A helical minibinder against a Clostridium DUF2508 protein, substitution by substitution

A lone tryptophan, the only one in the target's sequence, sits on a helix with an arginine one turn away. Around it lies a mostly helical site where charged side chains are flanked by hydrophobic patches. The target is a DUF2508 family protein from Clostridium, possibly just one domain of it. All the structures and changes in binding that follow come from computation, not from measurement.

Here is the target: MDRKKVIEMICDYNKYDEEQKQIINYLEEARVEWENARICFQFVSDPKLIDLVIYKEDEAKAKYVYFLSLAKEKGIKLDATLMVE

And here is the starting binder: HKKESKEEKEKFIARIEKRMEFLKEDIKILIDALKKTKDPGERKALVEAYITKLDLYDELEFILFFL

Folding the sequences together gives this model.
């Protein structure tokens, strides 16, 4: 998984206030945690642990999606638009 | 970005959702195979396929999120 770093998706990071910058940091931390959880599959050798790793990945993704939604709510512009003309 | 009918947007969303459904089915099959495999080479290939399908599913989901 090569999710872009949050800071690379943001225009004008330095113009955001302290609360917005903290949300951006939380989002980046959640992204890293999610990436690590997904990489964990490469090291699982016990098939009985597959469900555990899936649950951990689901949890990490939920955190990422939550902070992504919070960033959008707080007016942080994330340039993920693929519908440019 | 010219005029885009409501129908064209709905068709685009439907195509994305249908692709995500196929990916979800593929992912279930890959998980079942991962639970059964004993061969390290096969396991590595299955993990790579699984991660590829997950990444694509997530990209499509985020496209819908930002619409």

The binder's first helix lays I31 on the target's I54, while K35 rests on I50 and pairs with D51. The second helix does the rest. Its V47 and Y50 meet the target's F41, with V47 also on Q42. Its I51, L54, D55 and D58 surround the target's R38, and E61 pairs with K61. Farther along, binder F62 lies on the tryptophan, W34, and joins F65 and F66 around target L68. Each step is built on the current lead, the best design so far, and compared with it.

We begin with D55F, and predicted affinity is far lower. The binder's aspartate forms a salt bridge with target R38 and touches M1, whereas the variant has no reliable placement on the target. Phenylalanine probably leaves the arginine short of a partner while adding bulk.

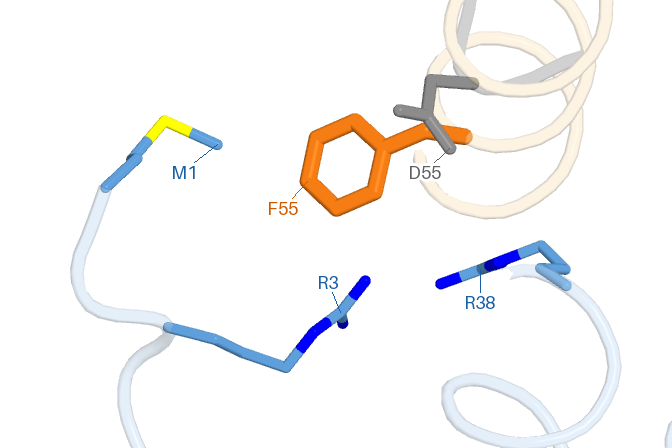
D55F beside target M1, R3 and R38, with the old side chain gray, the new one orange and target residues blue. Only one of the repeated predictions is pictured each time, with dashes for its possible hydrogen bonds; the text follows the consensus of the predictions, so the two can differ.

Next, L54Y comes out behind in the prediction. The leucine rests against target R38, and with tyrosine the pose becomes uncertain. A large, rigid ring may fit poorly in this space.

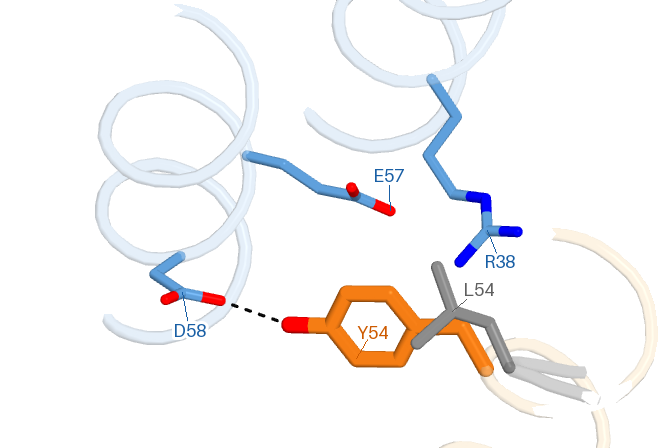
L54Y with target R38, E57 and D58.

L54I scores about level with the current lead. Isoleucine leans on target R38 just as leucine does, so either shape seems acceptable. The backbone of binder F65 gains a hydrogen bond to target K72, but the leucine stays.

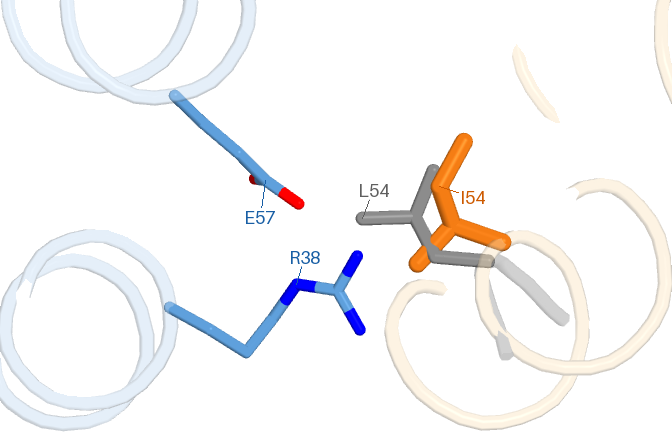
L54I next to target R38 and E57.

With K35D, the modelled interaction gets much weaker. The lysine lies across target I50 and pairs its positive tip with D51, and the variant cannot be placed with confidence. Aspartate is shorter and would face D51 with a like charge, likely turning attraction into repulsion.

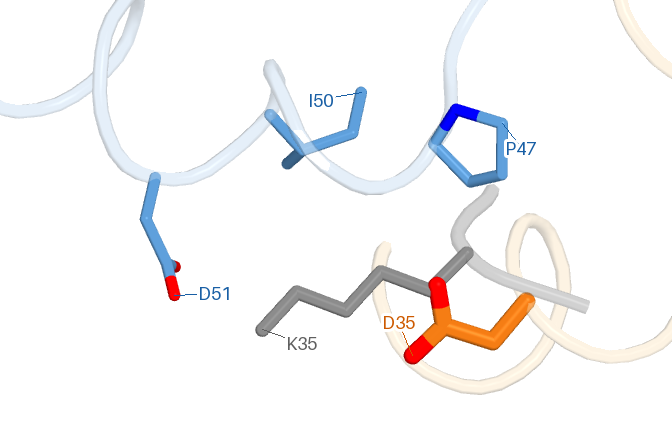
K35D laid onto the earlier pose, near target P47, I50 and D51.

I31M is inferior by the score. Isoleucine meets target I54 in a simple hydrophobic contact, while methionine yields no dependable pose. Both are nonpolar, so the compact, branched shape may be what counts.

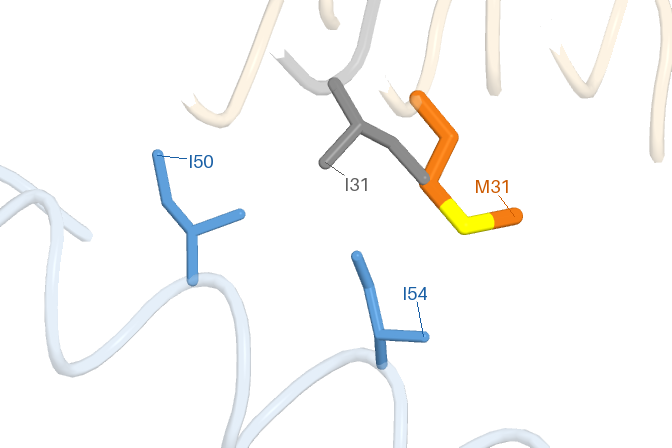
I31M with target I50 and I54.

The combination I31F+E59D+F66H scores below the current lead. Originally I31 touches target I54, F66 covers L68 and A80, and E59 has no lasting partner. The variant's placement is unclear. Extra bulk at 31 or a more polar ring at 66 could be responsible, but we cannot separate them.

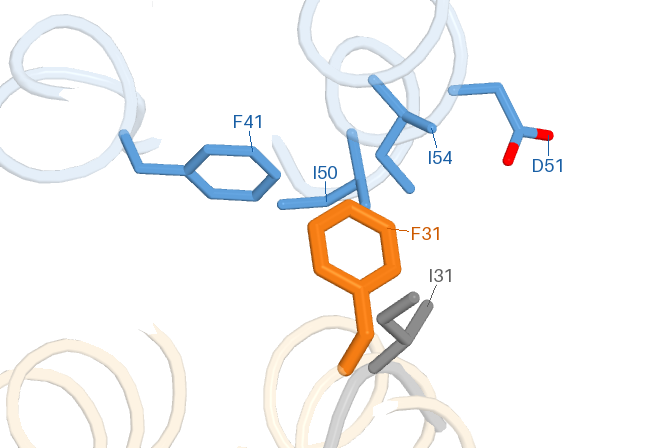
I31F laid onto the earlier pose, among target F41, I50, D51 and I54.

For E4V+K35R+F65T, predicted affinity is lower. Binder E4 makes no stable contact, K35 pairs with target D51, and F65 spans L68, S69 and K72. Arginine keeps the charge in a different shape, and threonine gives up a broad ring. With no trustworthy pose, the blame stays unassigned.

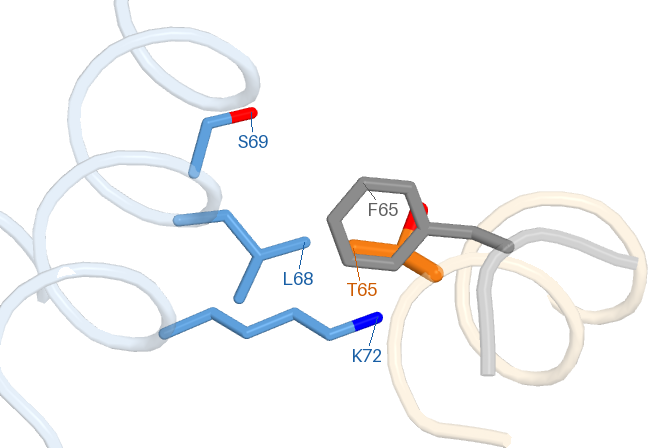
F65T facing target L68, S69 and K72.

K2R leaves the prediction essentially unchanged. Neither side chain engages the target from this spot near the binder's amino terminus, and the charge is the same. We keep the lysine.

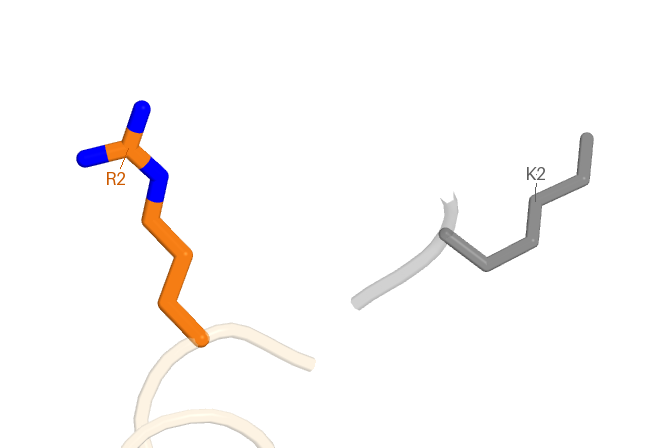
K2R, with the old binder laid onto the new pose and no target residue close enough to draw.

Now D58P, which weakens the modelled interaction. The binder's aspartate rests on target W34 and forms salt bridges with R3, R38 and K61, although the acidic E57 is close too. The proline variant finds no settled pose. It removes the charge and may also distort the helix, since proline has no backbone hydrogen to donate.

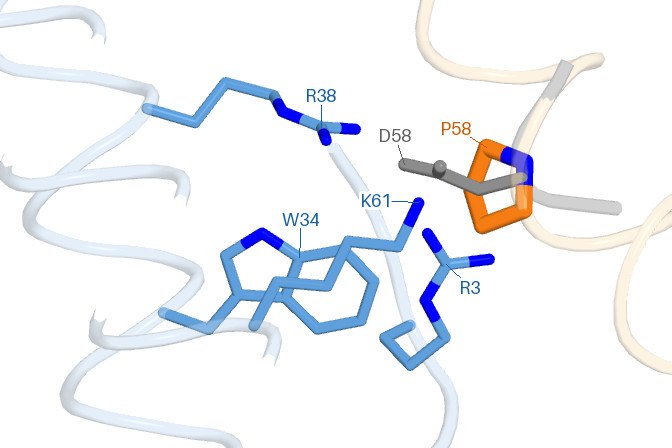
D58P laid onto the earlier pose, with target R3, W34, R38 and K61.

D58Y also comes out behind in the prediction. Tyrosine is far easier on a helix, yet the pose is again unreliable. Both substitutions take the acid away from the target's cluster of positive charges, which suggests a shared cause.

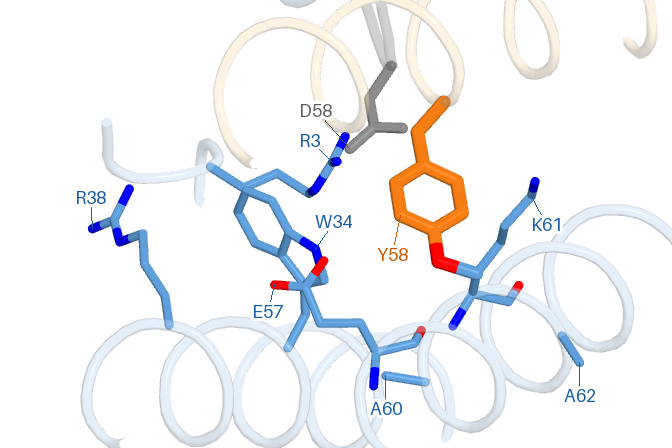
D58Y among target R3, W34, R38, E57 and K61.

F65V scores below the current lead. The phenylalanine reaches across target L68, S69 and K72, and with valine no clear arrangement emerges. Valine, like the earlier threonine, is probably too short to cover that surface, and both branch near the backbone, which helices tend to dislike.

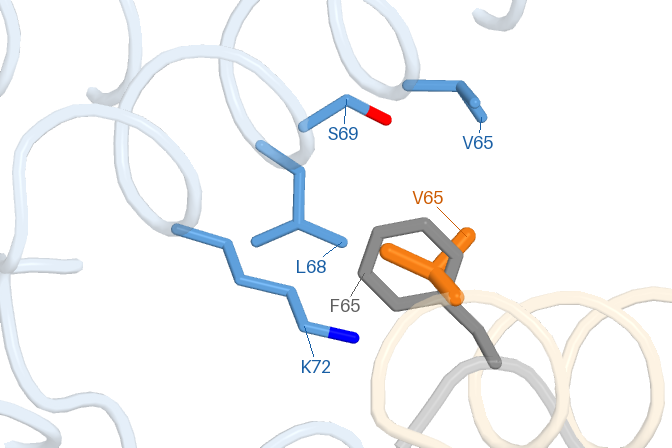
F65V with target V65, L68, S69 and K72.

One position along, F66I lowers predicted affinity. The ring sits on target L68 and A80, while the isoleucine variant is placed only doubtfully. Hydrophobicity alone seems insufficient here. With the earlier histidine in mind, a large nonpolar ring looks the better match.

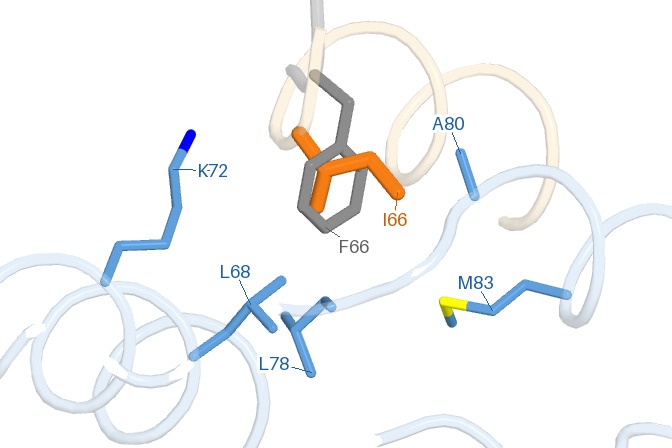
F66I near target L68, K72, L78, A80 and M83.

H1N+E4F+L54E is far inferior by the score. Of the original residues, only L54 holds a contact, with target R38, and the variant has no convincing pose. Glutamate might pair with that arginine, but it would also add negative charge near target E57 and the binder's own D55 and D58. That is a plausible cost, though this step does not isolate it.

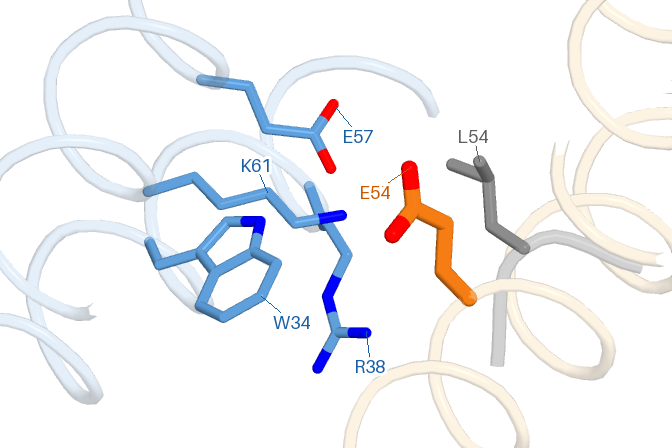
L54E with target W34, R38, E57 and K61.

With R43F, the modelled interaction gets stronger. The arginine only grazes target V44 and S45, whereas phenylalanine settles against both and extends to P47 and I50. The ring appears to cover a largely nonpolar patch that a charged side chain uses poorly. Elsewhere, binder L34 reaches target I50, the F65 backbone hydrogen-bonds to K72, and binder V47 loses touch with Q42. This becomes the current lead.

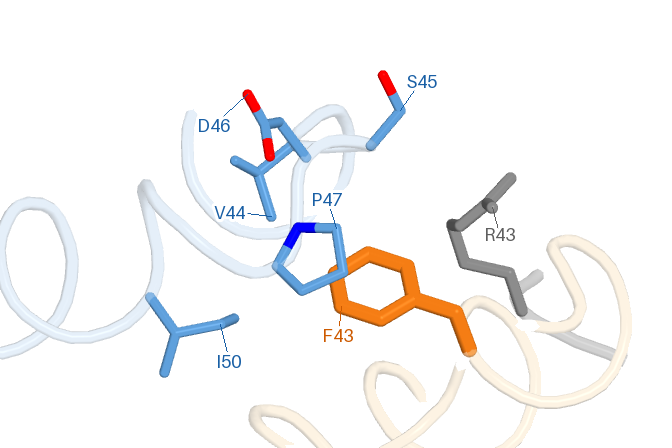
R43F against target V44, S45, D46, P47 and I50.

K38A+K44E+L54K comes out ahead in the prediction. Binder positions 38 and 44 have no persistent target contact before or after. At 54, leucine's packing on target R38 gives way to a lysine near the like charges of R38 and K61, while binder D58 gains packing on K61. These contacts do not readily explain the gain, and no single substitution can claim it. All three are carried forward.

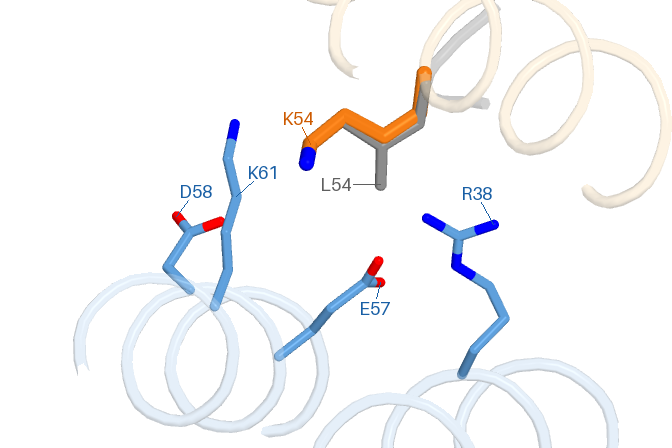
L54K with target R38, E57, D58 and K61.

V47K, in turn, raises predicted affinity. In the current lead, valine touches only target F41. Lysine keeps that contact, lies along Q42 and V44, and hydrogen-bonds to their backbone. Its long stem apparently supplies the packing while its tip reaches carbonyl oxygens where a target helix ends. Binder Y50 also gains contact with target I54, and I51 loses contact with Q42. We keep this substitution.

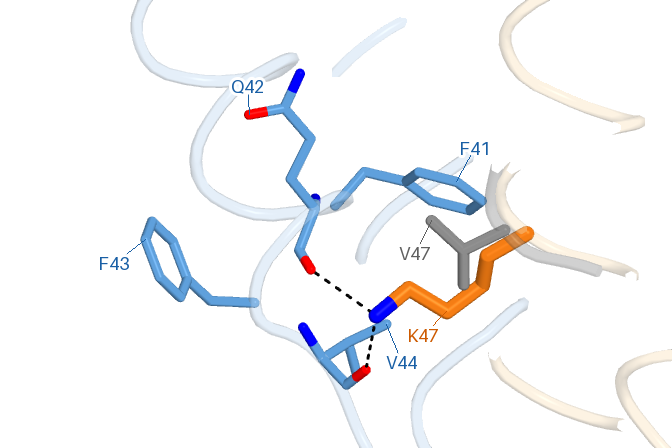
V47K alongside target F41, Q42, F43 and V44.

E4M makes no appreciable difference to the score. Neither glutamate nor methionine holds on to the target from this position, so the current lead stands.

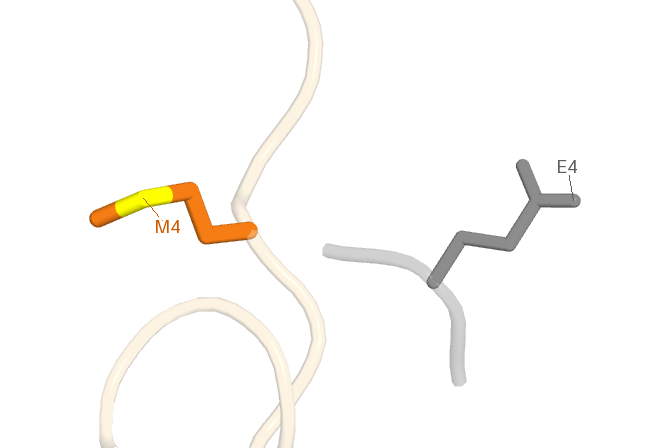
E4M, with the old binder laid onto the new pose and no target residue within drawing range.

The best design overall therefore carries K38A+R43F+K44E+V47K+L54K. It scores far above the starting binder, and its interface is predicted with confidence.

Its sequence is: HKKESKEEKEKFIARIEKRMEFLKEDIKILIDALKKTADPGEFEALKEAYITKKDLYDELEFILFFL

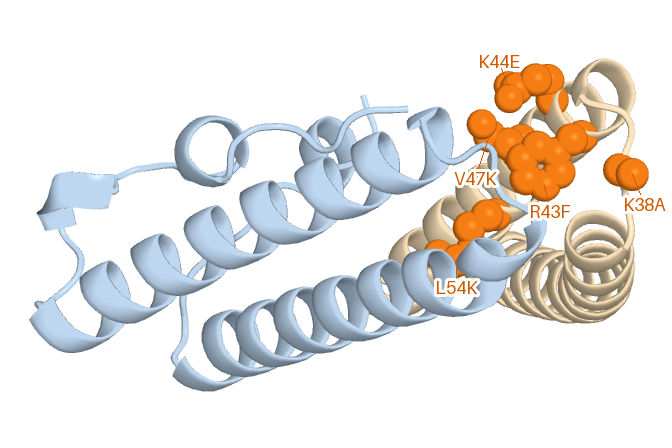
The whole final complex, with the target pale blue, the binder pale orange and side chains that differ from the start as orange spheres.

So what does this target want? At one end of the site, the predictions favor phenylalanine at binder position 43, covering the target's V44, S45, P47 and I50, and lysine at 47, long enough to pack on F41 and hydrogen-bond to the nearby backbone. Binder Y50 and I51 support them on F41. On the first helix, they favor a compact isoleucine at 31 against target I54, and lysine at 35 opposite D51.

In the charged middle, the predictions favor aspartates at binder positions 55 and 58, which in the final model pair with target R38 and K61 respectively. Binder E61 also pairs with K61. Position 54 accepts leucine, isoleucine or lysine. The lysine ends up in a salt bridge with target E57, still close to K61, though it was never tried alone. At the other end, the predictions favor keeping the large rings of binder F65 and F66 around target L68. Their neighbor F62, never varied, spreads over W34, Y64, V65, L68 and M83.

The predictions argue against an acid facing target D51, against losing either central aspartate, against tyrosine and possibly glutamate at binder 54, and against methionine at 31 or smaller side chains at 65 and 66. The single substitutions near the binder's amino terminus, away from the target, leave predicted affinity about where it was.